Side-chain swaps in a minibinder against a RidA family protein

The starting design was a 67-residue minibinder that lay across a helix and a neighbouring strand of its target, a RidA family protein from Actinomycetes. All structures and binding effects described here are model predictions, and experiments might show something different.

Target sequence: MLTVFLRHDQSKNLHEIQDTLGEREWWTRFPPGRSEIVSWVVAMGIGQIVTLRVPASELNLVNVELERSAWGVFETDFYPTYDFVPVRERLTREWLESRDEPARDPVRAPEAARTIRAASVPEAPRPGMFSNGKRVGDRFVLSGMHAGTGQGSTYEQARRTLAKIQALVEAAGGAMDDVLALRVYLTDIADKAEVGRARAEFFTGDFPCSTLVEVSRLVEPGLTVEIEAEGVIGSSAR

Starting binder sequence: HESEPEILERHRFRSYLGNVIIEFRRGVFRVNDEEYPVRSNDHLIELIQAAFARLEAEGVIKEFFDA

Modelled complex:
């Protein structure tokens, strides 16, 4: 954003200034181009303070128009500016959170992603194939889980799959109800009711968002269901 | 009733564009340390347009607003 301070010559009265601006078509020419007025105030003792949202490629138009349509009227100063309200909201929140934990460093969870590991869920073959889960702040994302080697009904495979998801969510520091969305991949869409039955055993009332689709095959023979999950740690505690 | 020479002497502006300052004061247009005597309003507008065109070509305007 751009903030412009407009000061007028105190030796001229308001009518003279408005007549000059009118003759030069100030009221229709300023702000020029695609500039948008964010605010325009009169600060008594300073002058007018105009804040514009201006494309960087059009900054010249603002300067040119001030000197064209307000020539000899204002003394002007131009400053690049930004909206501090969101910054203040963030700083206030961070300060309040630091007060709620006075016995330790108020540093929030790391910005970097952390890998989620659970003892009951086998890791990917090494190296570099995939992680079972990632956590950034309170957000977690899990790889698609499945029953392992495909034995049992889709209901039984879905239960084993959801147990792995639960183990990963708990290892991340969350609870199963912190899951916000599931994506369910079936080899036979007719099995959707079996997945529904298994799912009802793991969630307590406020079920996650869900996509359920049929696919041609899953990664291992005999697998009938794969489920990926994502969510926010602590979101169920409201 | 102010004449063009009277306005040129009295009028001023200053624009802060990161490491670059564009200024008009007492009949002189300045881009950092480069000074240009101004003869009229039309001449000042030409100088402003030329200064911004150069700064945009040098990447100063975009770099400043993208930083």
């Amino acid at each position: 954003m751009l903030t412009v301070f407009l000061r007028h010559d105190q030796s001229k009265n308001l009518h003279e200034i408005q007549d000059t601006l009118g003759e030069r078509e100030w009221w229709t020419r300023f702000p020029p181009g695609r500039s948008e007025i964010v605010s325009w105030v009169v600060a008594m003792g300073i002058g007018q303070i105009v804040t514009l949202r201006v494309p960087a490629s059009e900054l010249n138009l603002v300067n040119v128009e001030l000197e064209r349509s307000a020539w000899g009227v204002f003394e002007t100063d131009f400053y690049p500016t930004y909206d501090f309200v969101p910054v203040r909201e963030r700083l206030t929140r961070e300060w309040l959170e630091s007060r709620d934990e006075p016995a330790r460093d108020p540093v929030r969870a790391p910005e970097a992603a952390r890998t989620i590991r659970a003892a009951s869920v086998p890791e990917a073959p090494r190296p570099g194939m995939f992680s079972n889960g990632k956590r950034v702040g309170d957000r977690f994302v899990l790889s698609g889980m499945h029953a392992g080697t495909g034995q049992g009904s889709t209901y039984e495979q879905a239960r084993r799959t959801l147990a792995k998801i639960q183990a990963l969510v708990e290892a991340a520091g969350g609870a199963m109800d912190d899951v916000l969305a599931l994506r369910v991949y079936l080899t036979d869409i007719a099995d959707k009711a079996e997945v529904g039955r298994a799912r009802a055993e793991f969630f307590t009332g406020d079920f996650p968002c869900s996509t359920l689709v049929e696919v041609s095959r899953l990664v291992e023979p005999g697998l009938t269901v794969e489920i990926e999950a994502e969510g926010v740690i602590g979101s169920s505690a409201r | 009733h102010e004449s063009e020479p009277e306005i040129l002497e009295r009028h001023r502006f200053r624009s802060y564009l990161g490491n670059v300052i564009i200024e008009f004061r007492r009949g002189v247009f300045r881009v950092n340390d480069e000074e240009y005597p101004v003869r009229s309003n039309d001449h000042l507008i030409e100088l402003i347009q030329a200064a911004f065109a150069r700064l945009e070509a040098e990447g100063v305007i975009k770099e400043f607003f993208d930083a």

The binder's first strand ran alongside the target's, with binder Arg14 and Tyr16 making backbone hydrogen bonds to the stretch from target Thr76 to Phe78. At one end of the interface, binder Ile7, Leu8, His11, Phe24, Asn41 and Leu44 gathered around Trp71, in a target loop. The binder's second helix followed the target helix that carries Leu59, Asn63, Val64 and Glu67, and its third reached target Ala56 and Pro80.

Each trial made one or two swaps in the template, meaning the best design so far, and was compared with it.

Trial 1 made the swap E4L, and the variant's predicted binding fell far below the template's. Glu4, in the binder's first helix, had only grazed target Trp71. Leucine might seem a natural neighbour for an aromatic ring, but the variant could not be placed reliably on the target. So light a contact does not explain so large a loss.

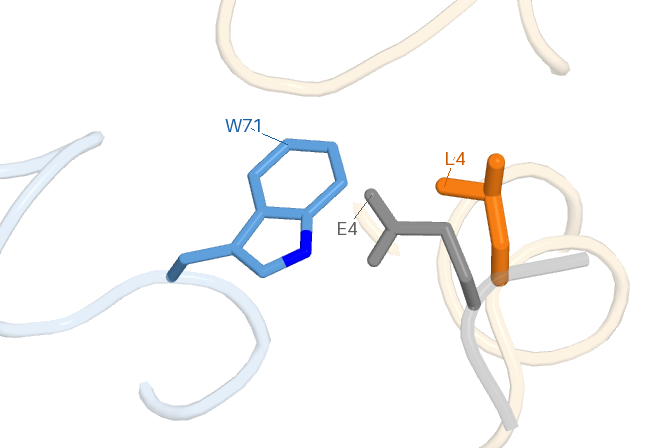
The E4L swap beside target Trp71, with the old side chain in gray, the new one in orange and target residues in blue. Dashes in these pictures mark polar contacts in a single prediction; the text goes by what most predictions agree on, which may be fewer bonds.

In trial 2 the binder was given N41D and was predicted to bind worse. Asn41, in the binder's second helix, had touched target Trp71 and hydrogen-bonded to the backbone of target Glu67. Aspartate kept the ring contact and formed a salt bridge with target Arg24, but lost the backbone bond. An amide can donate a hydrogen bond to a backbone carbonyl and a carboxylate cannot, which probably cost more than the new charge pair returned.

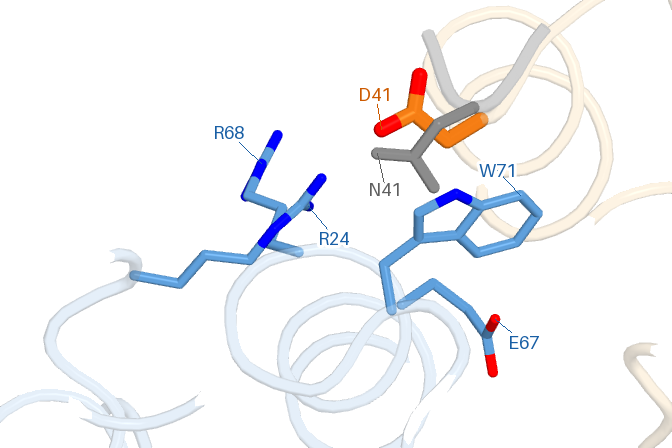
The N41D swap with target Arg24, Glu67, Arg68 and Trp71.

Trial 3 tested R10Q with N41I, and the result was a far looser binder in the model. Arg10, in the binder's first helix, had formed a salt bridge with target Asp9 and a hydrogen bond to the backbone of target Gly72. Glutamine removed its charge, while isoleucine left position 41 with no side-chain donor. No dependable complex emerged, and the blame could not be divided between the swaps.

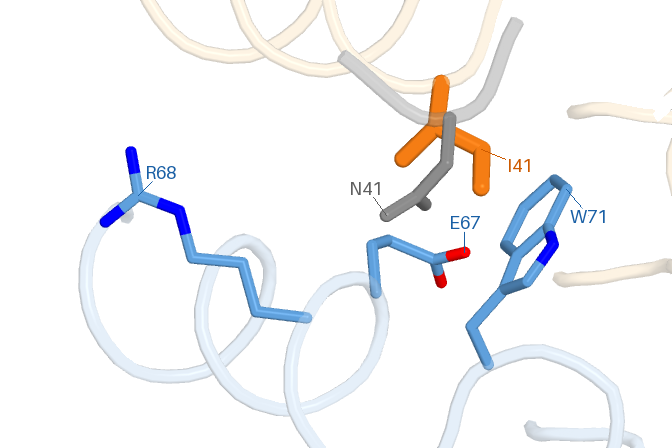
The N41I swap with target Glu67, Arg68 and Trp71.

For I7F, in trial 4, predicted binding was much lower. Ile7, in the binder's first helix, had rested against target Trp71, and with phenylalanine there the binder found no convincing position. The larger, rigid ring may not have fitted among the side chains already surrounding the tryptophan.

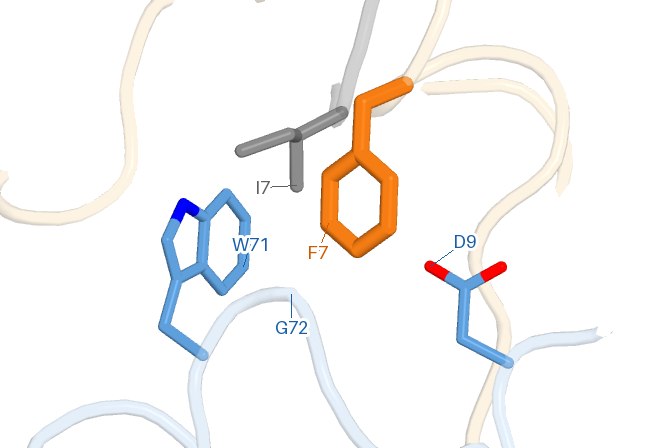
The I7F swap with target Asp9, Trp71 and Gly72.

Following I48N in trial 5, the target was expected to be bound less well than by the template. Ile48, in the binder's second helix, had lain across target Asn63, Val64 and Glu67. Asparagine exchanged all of that for a hydrogen bond to Asn63, and binder His11 lost its bond to the backbone of target Phe74. The close fit of isoleucine seems to have been worth more than a polar link, even on this largely polar stretch of helix.

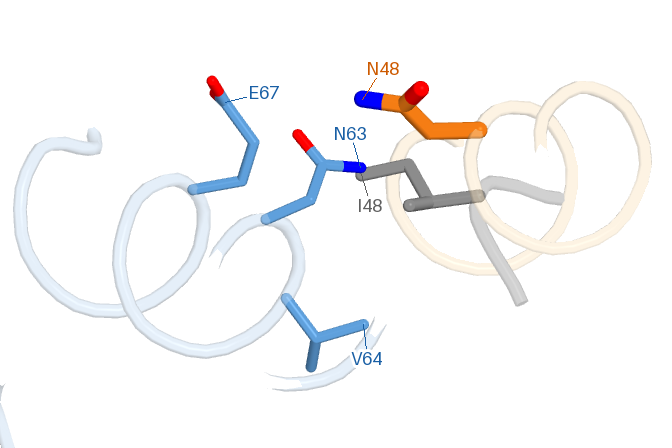
The I48N swap with target Asn63, Val64 and Glu67.

Trial 6 combined L44Q with I61R, and its computed binding trailed the template's by a wide margin. Leu44, in the binder's second helix, had leaned on target Trp71, and Ile61, in the third, on target Ala56. Both swaps put polar groups at nonpolar contacts, so either could explain why the variant's placement became uncertain.

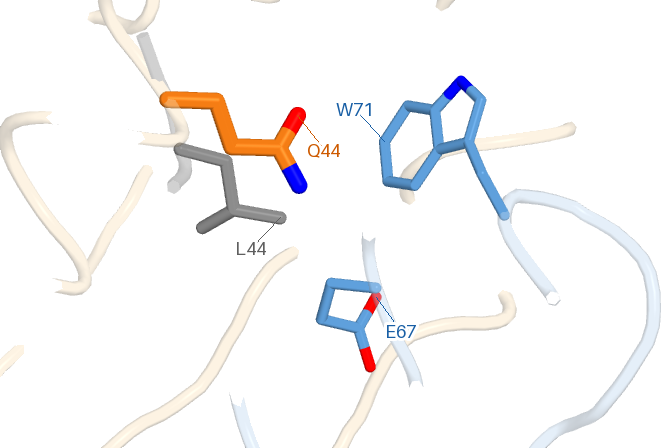
The L44Q swap overlaid on the template's pose, with target Glu67 and Trp71.

Given H11I and Q49Y in trial 7, the binder was predicted to bind far worse. His11, in the loop before the binder's first strand, had touched target Trp71 and Gly72 while hydrogen-bonding to Glu67 and the Phe74 backbone. Isoleucine cannot make those side-chain bonds, a plausible reason that no reliable pose was found. However, tyrosine also added bulk where Gln49, in the second helix, had met target Val64, so the cause remained open.

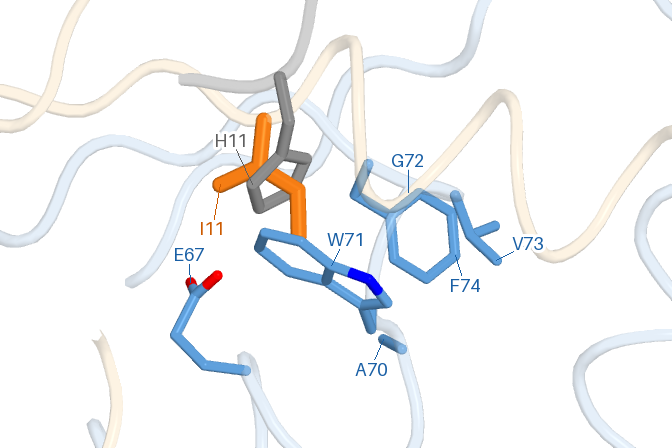
The H11I swap overlaid on the template's pose, with target Glu67 and the loop from Ala70 to Phe74.

Trial 8 evaluated L17F, which gave a tighter predicted binder than the template. Leu17, in the binder's first strand, had scarcely reached target Leu59. Phenylalanine settled against both Leu59 and Pro80, and binder Phe13 gained contact with target Asn63 and Phe78. The larger ring probably covered nonpolar surface that leucine had left open. This variant became the template, carrying L17F forward.

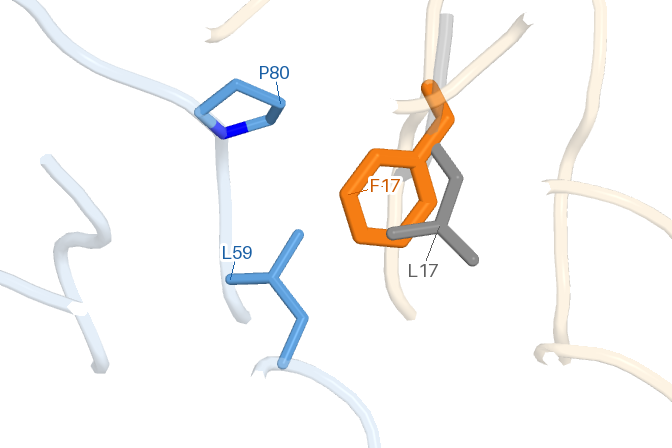
The L17F swap with target Leu59 and Pro80.

For E4I, in trial 9, modelled binding was far lower. As with leucine earlier, replacing the binder glutamate at the edge of target Trp71 left no trustworthy complex. The old contact again explained little, but the two trials together suggested that this position favors a charged or polar side chain over an aliphatic one.

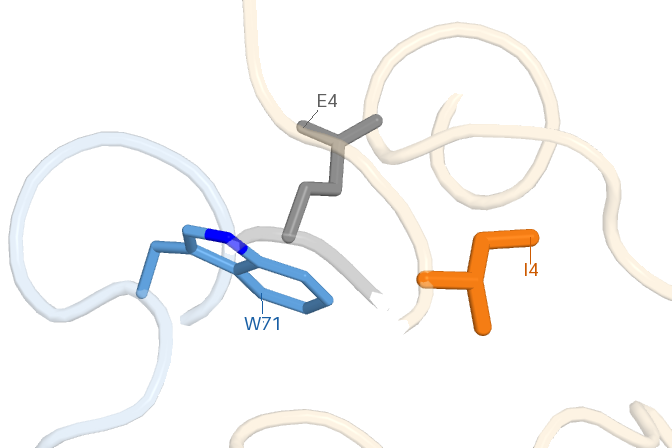
The E4I swap overlaid on the template's pose, with target Trp71.

Following R12N and R14L in trial 10, the target was predicted to be bound more weakly. Both positions lie in the binder's first strand. Arg12 had formed salt bridges with target Glu75 and Asp77, whereas asparagine kept contact with Glu75 and gained a backbone bond to Thr76 but offered no charge. Leu14 preserved the backbone bonds of Arg14, although binder Tyr16 lost its own to target Phe78. Removing positive charge beside an acidic strand was a likely cause, but neither swap was tested alone.

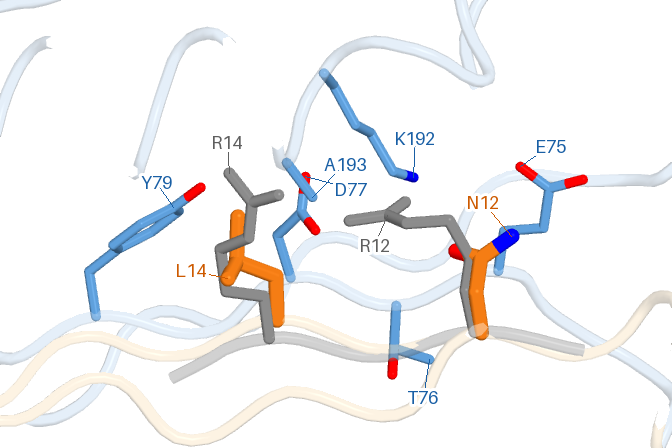
The R12N and R14L swaps, with the old binder overlaid on the new pose, near target Glu75, Thr76, Asp77 and Tyr79.

Trial 11 paired R14K with Q49I, and the variant underperformed the template in predicted binding. Binder Lys14 kept the positive charge and the backbone bonds to target Thr76 and Phe78, and binder Ile49 touched target Val64 as glutamine had. Elsewhere, binder Phe13 lost contact with target Asn63 while a few contacts appeared around target Trp71. These shifts did not account for the decline.

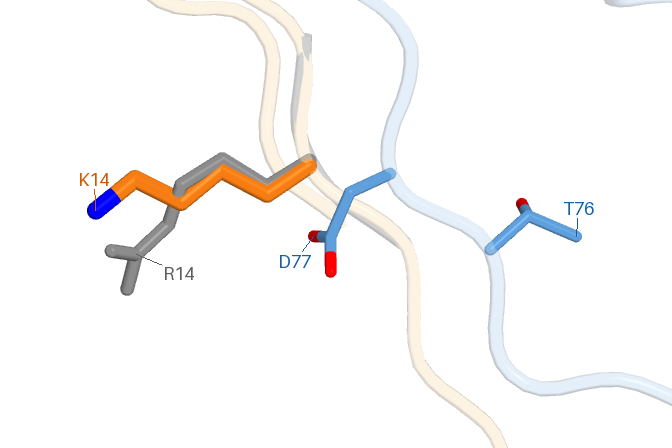
The R14K swap with target Thr76 and Asp77.

With F17Y and F52L in trial 12, the binder was expected to bind much worse. Binder Phe17 had sat against target Leu59 and Pro80, and Phe52, in the binder's second helix, had covered target Leu59, Asn60 and Asn63. The variant had no well-defined position on the target. Tyrosine may have pushed a hydroxyl into a nonpolar spot, leucine may have left a gap, or both.

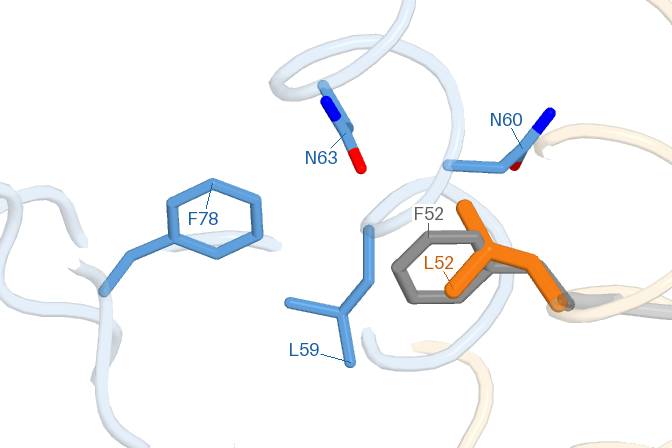
The F52L swap overlaid on the template's pose, with target Leu59, Asn60, Asn63 and Phe78.

Trial 13 examined I48L, which yielded a looser binder by prediction. Leucine touched target Asn63 and Glu67 just as isoleucine did in the template, but binder Phe13 lost contact with Asn63 and binder Ile45 with target Val64. New contacts from binder Glu4 and Ser15 did not rescue it. Since both asparagine and leucine fell short here, the particular shape of isoleucine, branched close to the backbone, probably mattered beyond its nonpolar character.

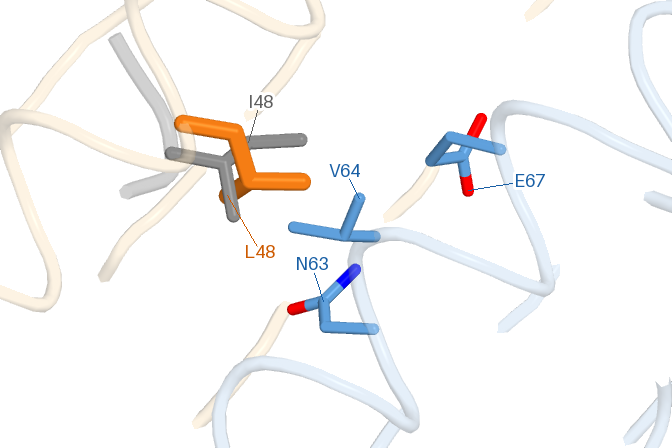
The I48L swap with target Asn63, Val64 and Glu67.

For R10Y with I45L, in trial 14, computed binding was far lower. In the template, binder Arg10 touched target Gly72 and bonded to its backbone, and Ile45, in the binder's second helix, lay against target Val64 and Arg68. The variant could not be positioned with any certainty. Both trials that replaced Arg10 fared badly, which hinted at a role for the arginine, but each included a second swap.

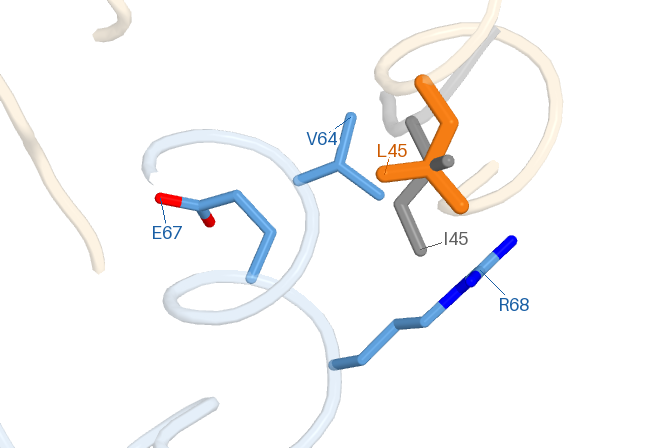
The I45L swap with target Val64, Glu67 and Arg68.

Following S15F and F52W in trial 15, the target was predicted to be bound far better than by the template. Ser15, in the binder's first strand, had touched only target Phe78, whereas phenylalanine also reached Leu2, Leu59 and Asn63. Binder Trp52 stayed against target Leu59 and Asn60 and added a hydrogen bond to Asn63, something the ring of phenylalanine could not offer. Some contacts were lost, including that of binder Phe17 with target Pro80, while binder Glu4 gained a hydrogen bond to target Trp71. The larger rings probably filled the space between the target's helix and strand more completely, though the credit belongs to the pair. Both swaps were kept.

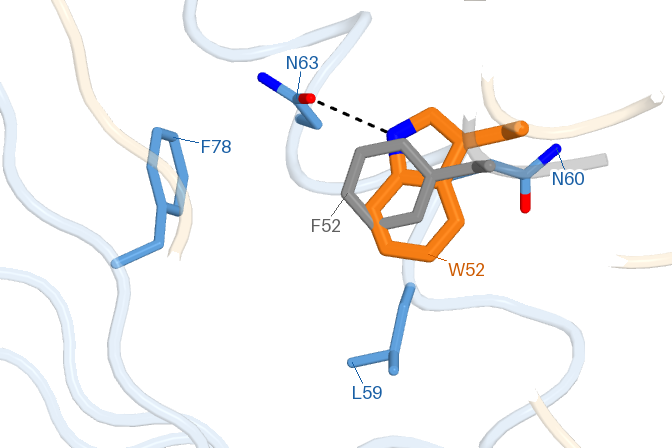
The F52W swap with target Leu59, Asn60, Asn63 and Phe78.

That variant was the best design overall. It differed from the start by S15F, L17F and F52W, had a confidently modelled interface, and was predicted to bind far better than the starting design.

Final binder sequence: HESEPEILERHRFRFYFGNVIIEFRRGVFRVNDEEYPVRSNDHLIELIQAAWARLEAEGVIKEFFDA

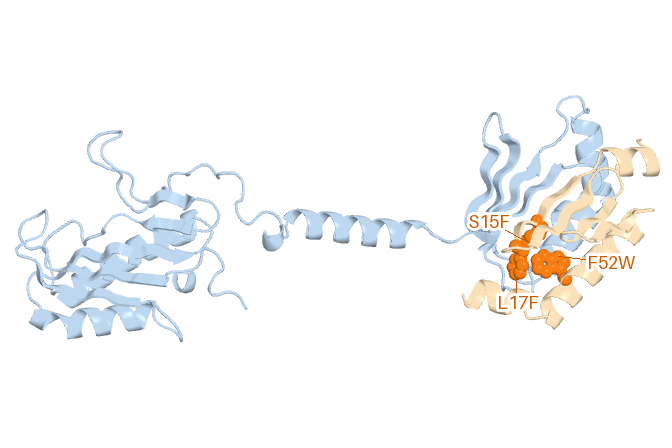
The whole final complex, with the target in pale blue, the binder in pale orange and the side chains that differ from the start as orange spheres.

For this target, the predictions favor a binder that pairs its backbone with the strand at target Thr76 to Phe78 and brings large aromatic side chains to the patch around target Leu59. That means phenylalanine at binder position 17 and, as a pair, phenylalanine at 15 and tryptophan at 52. Along the target helix, they favor isoleucine at binder position 48 and the hydrogen-bond donor asparagine at 41. Beside target Trp71, they favor keeping binder Glu4 and Ile7. On weaker evidence from paired swaps, they also favor His11 for its hydrogen bonds, arginine at binder positions 10, 12 and 14 near the target's loop and acidic strand, and nonpolar Leu44, Ile45 and Ile61.

The predictions argue against aliphatic residues at binder position 4, a bulky ring at 7, a negative charge at 41, and asparagine or even leucine at 48. Added aromatic bulk paid off in the model around target Leu59, while every variant that altered the binder residues surrounding target Trp71 was predicted to bind worse.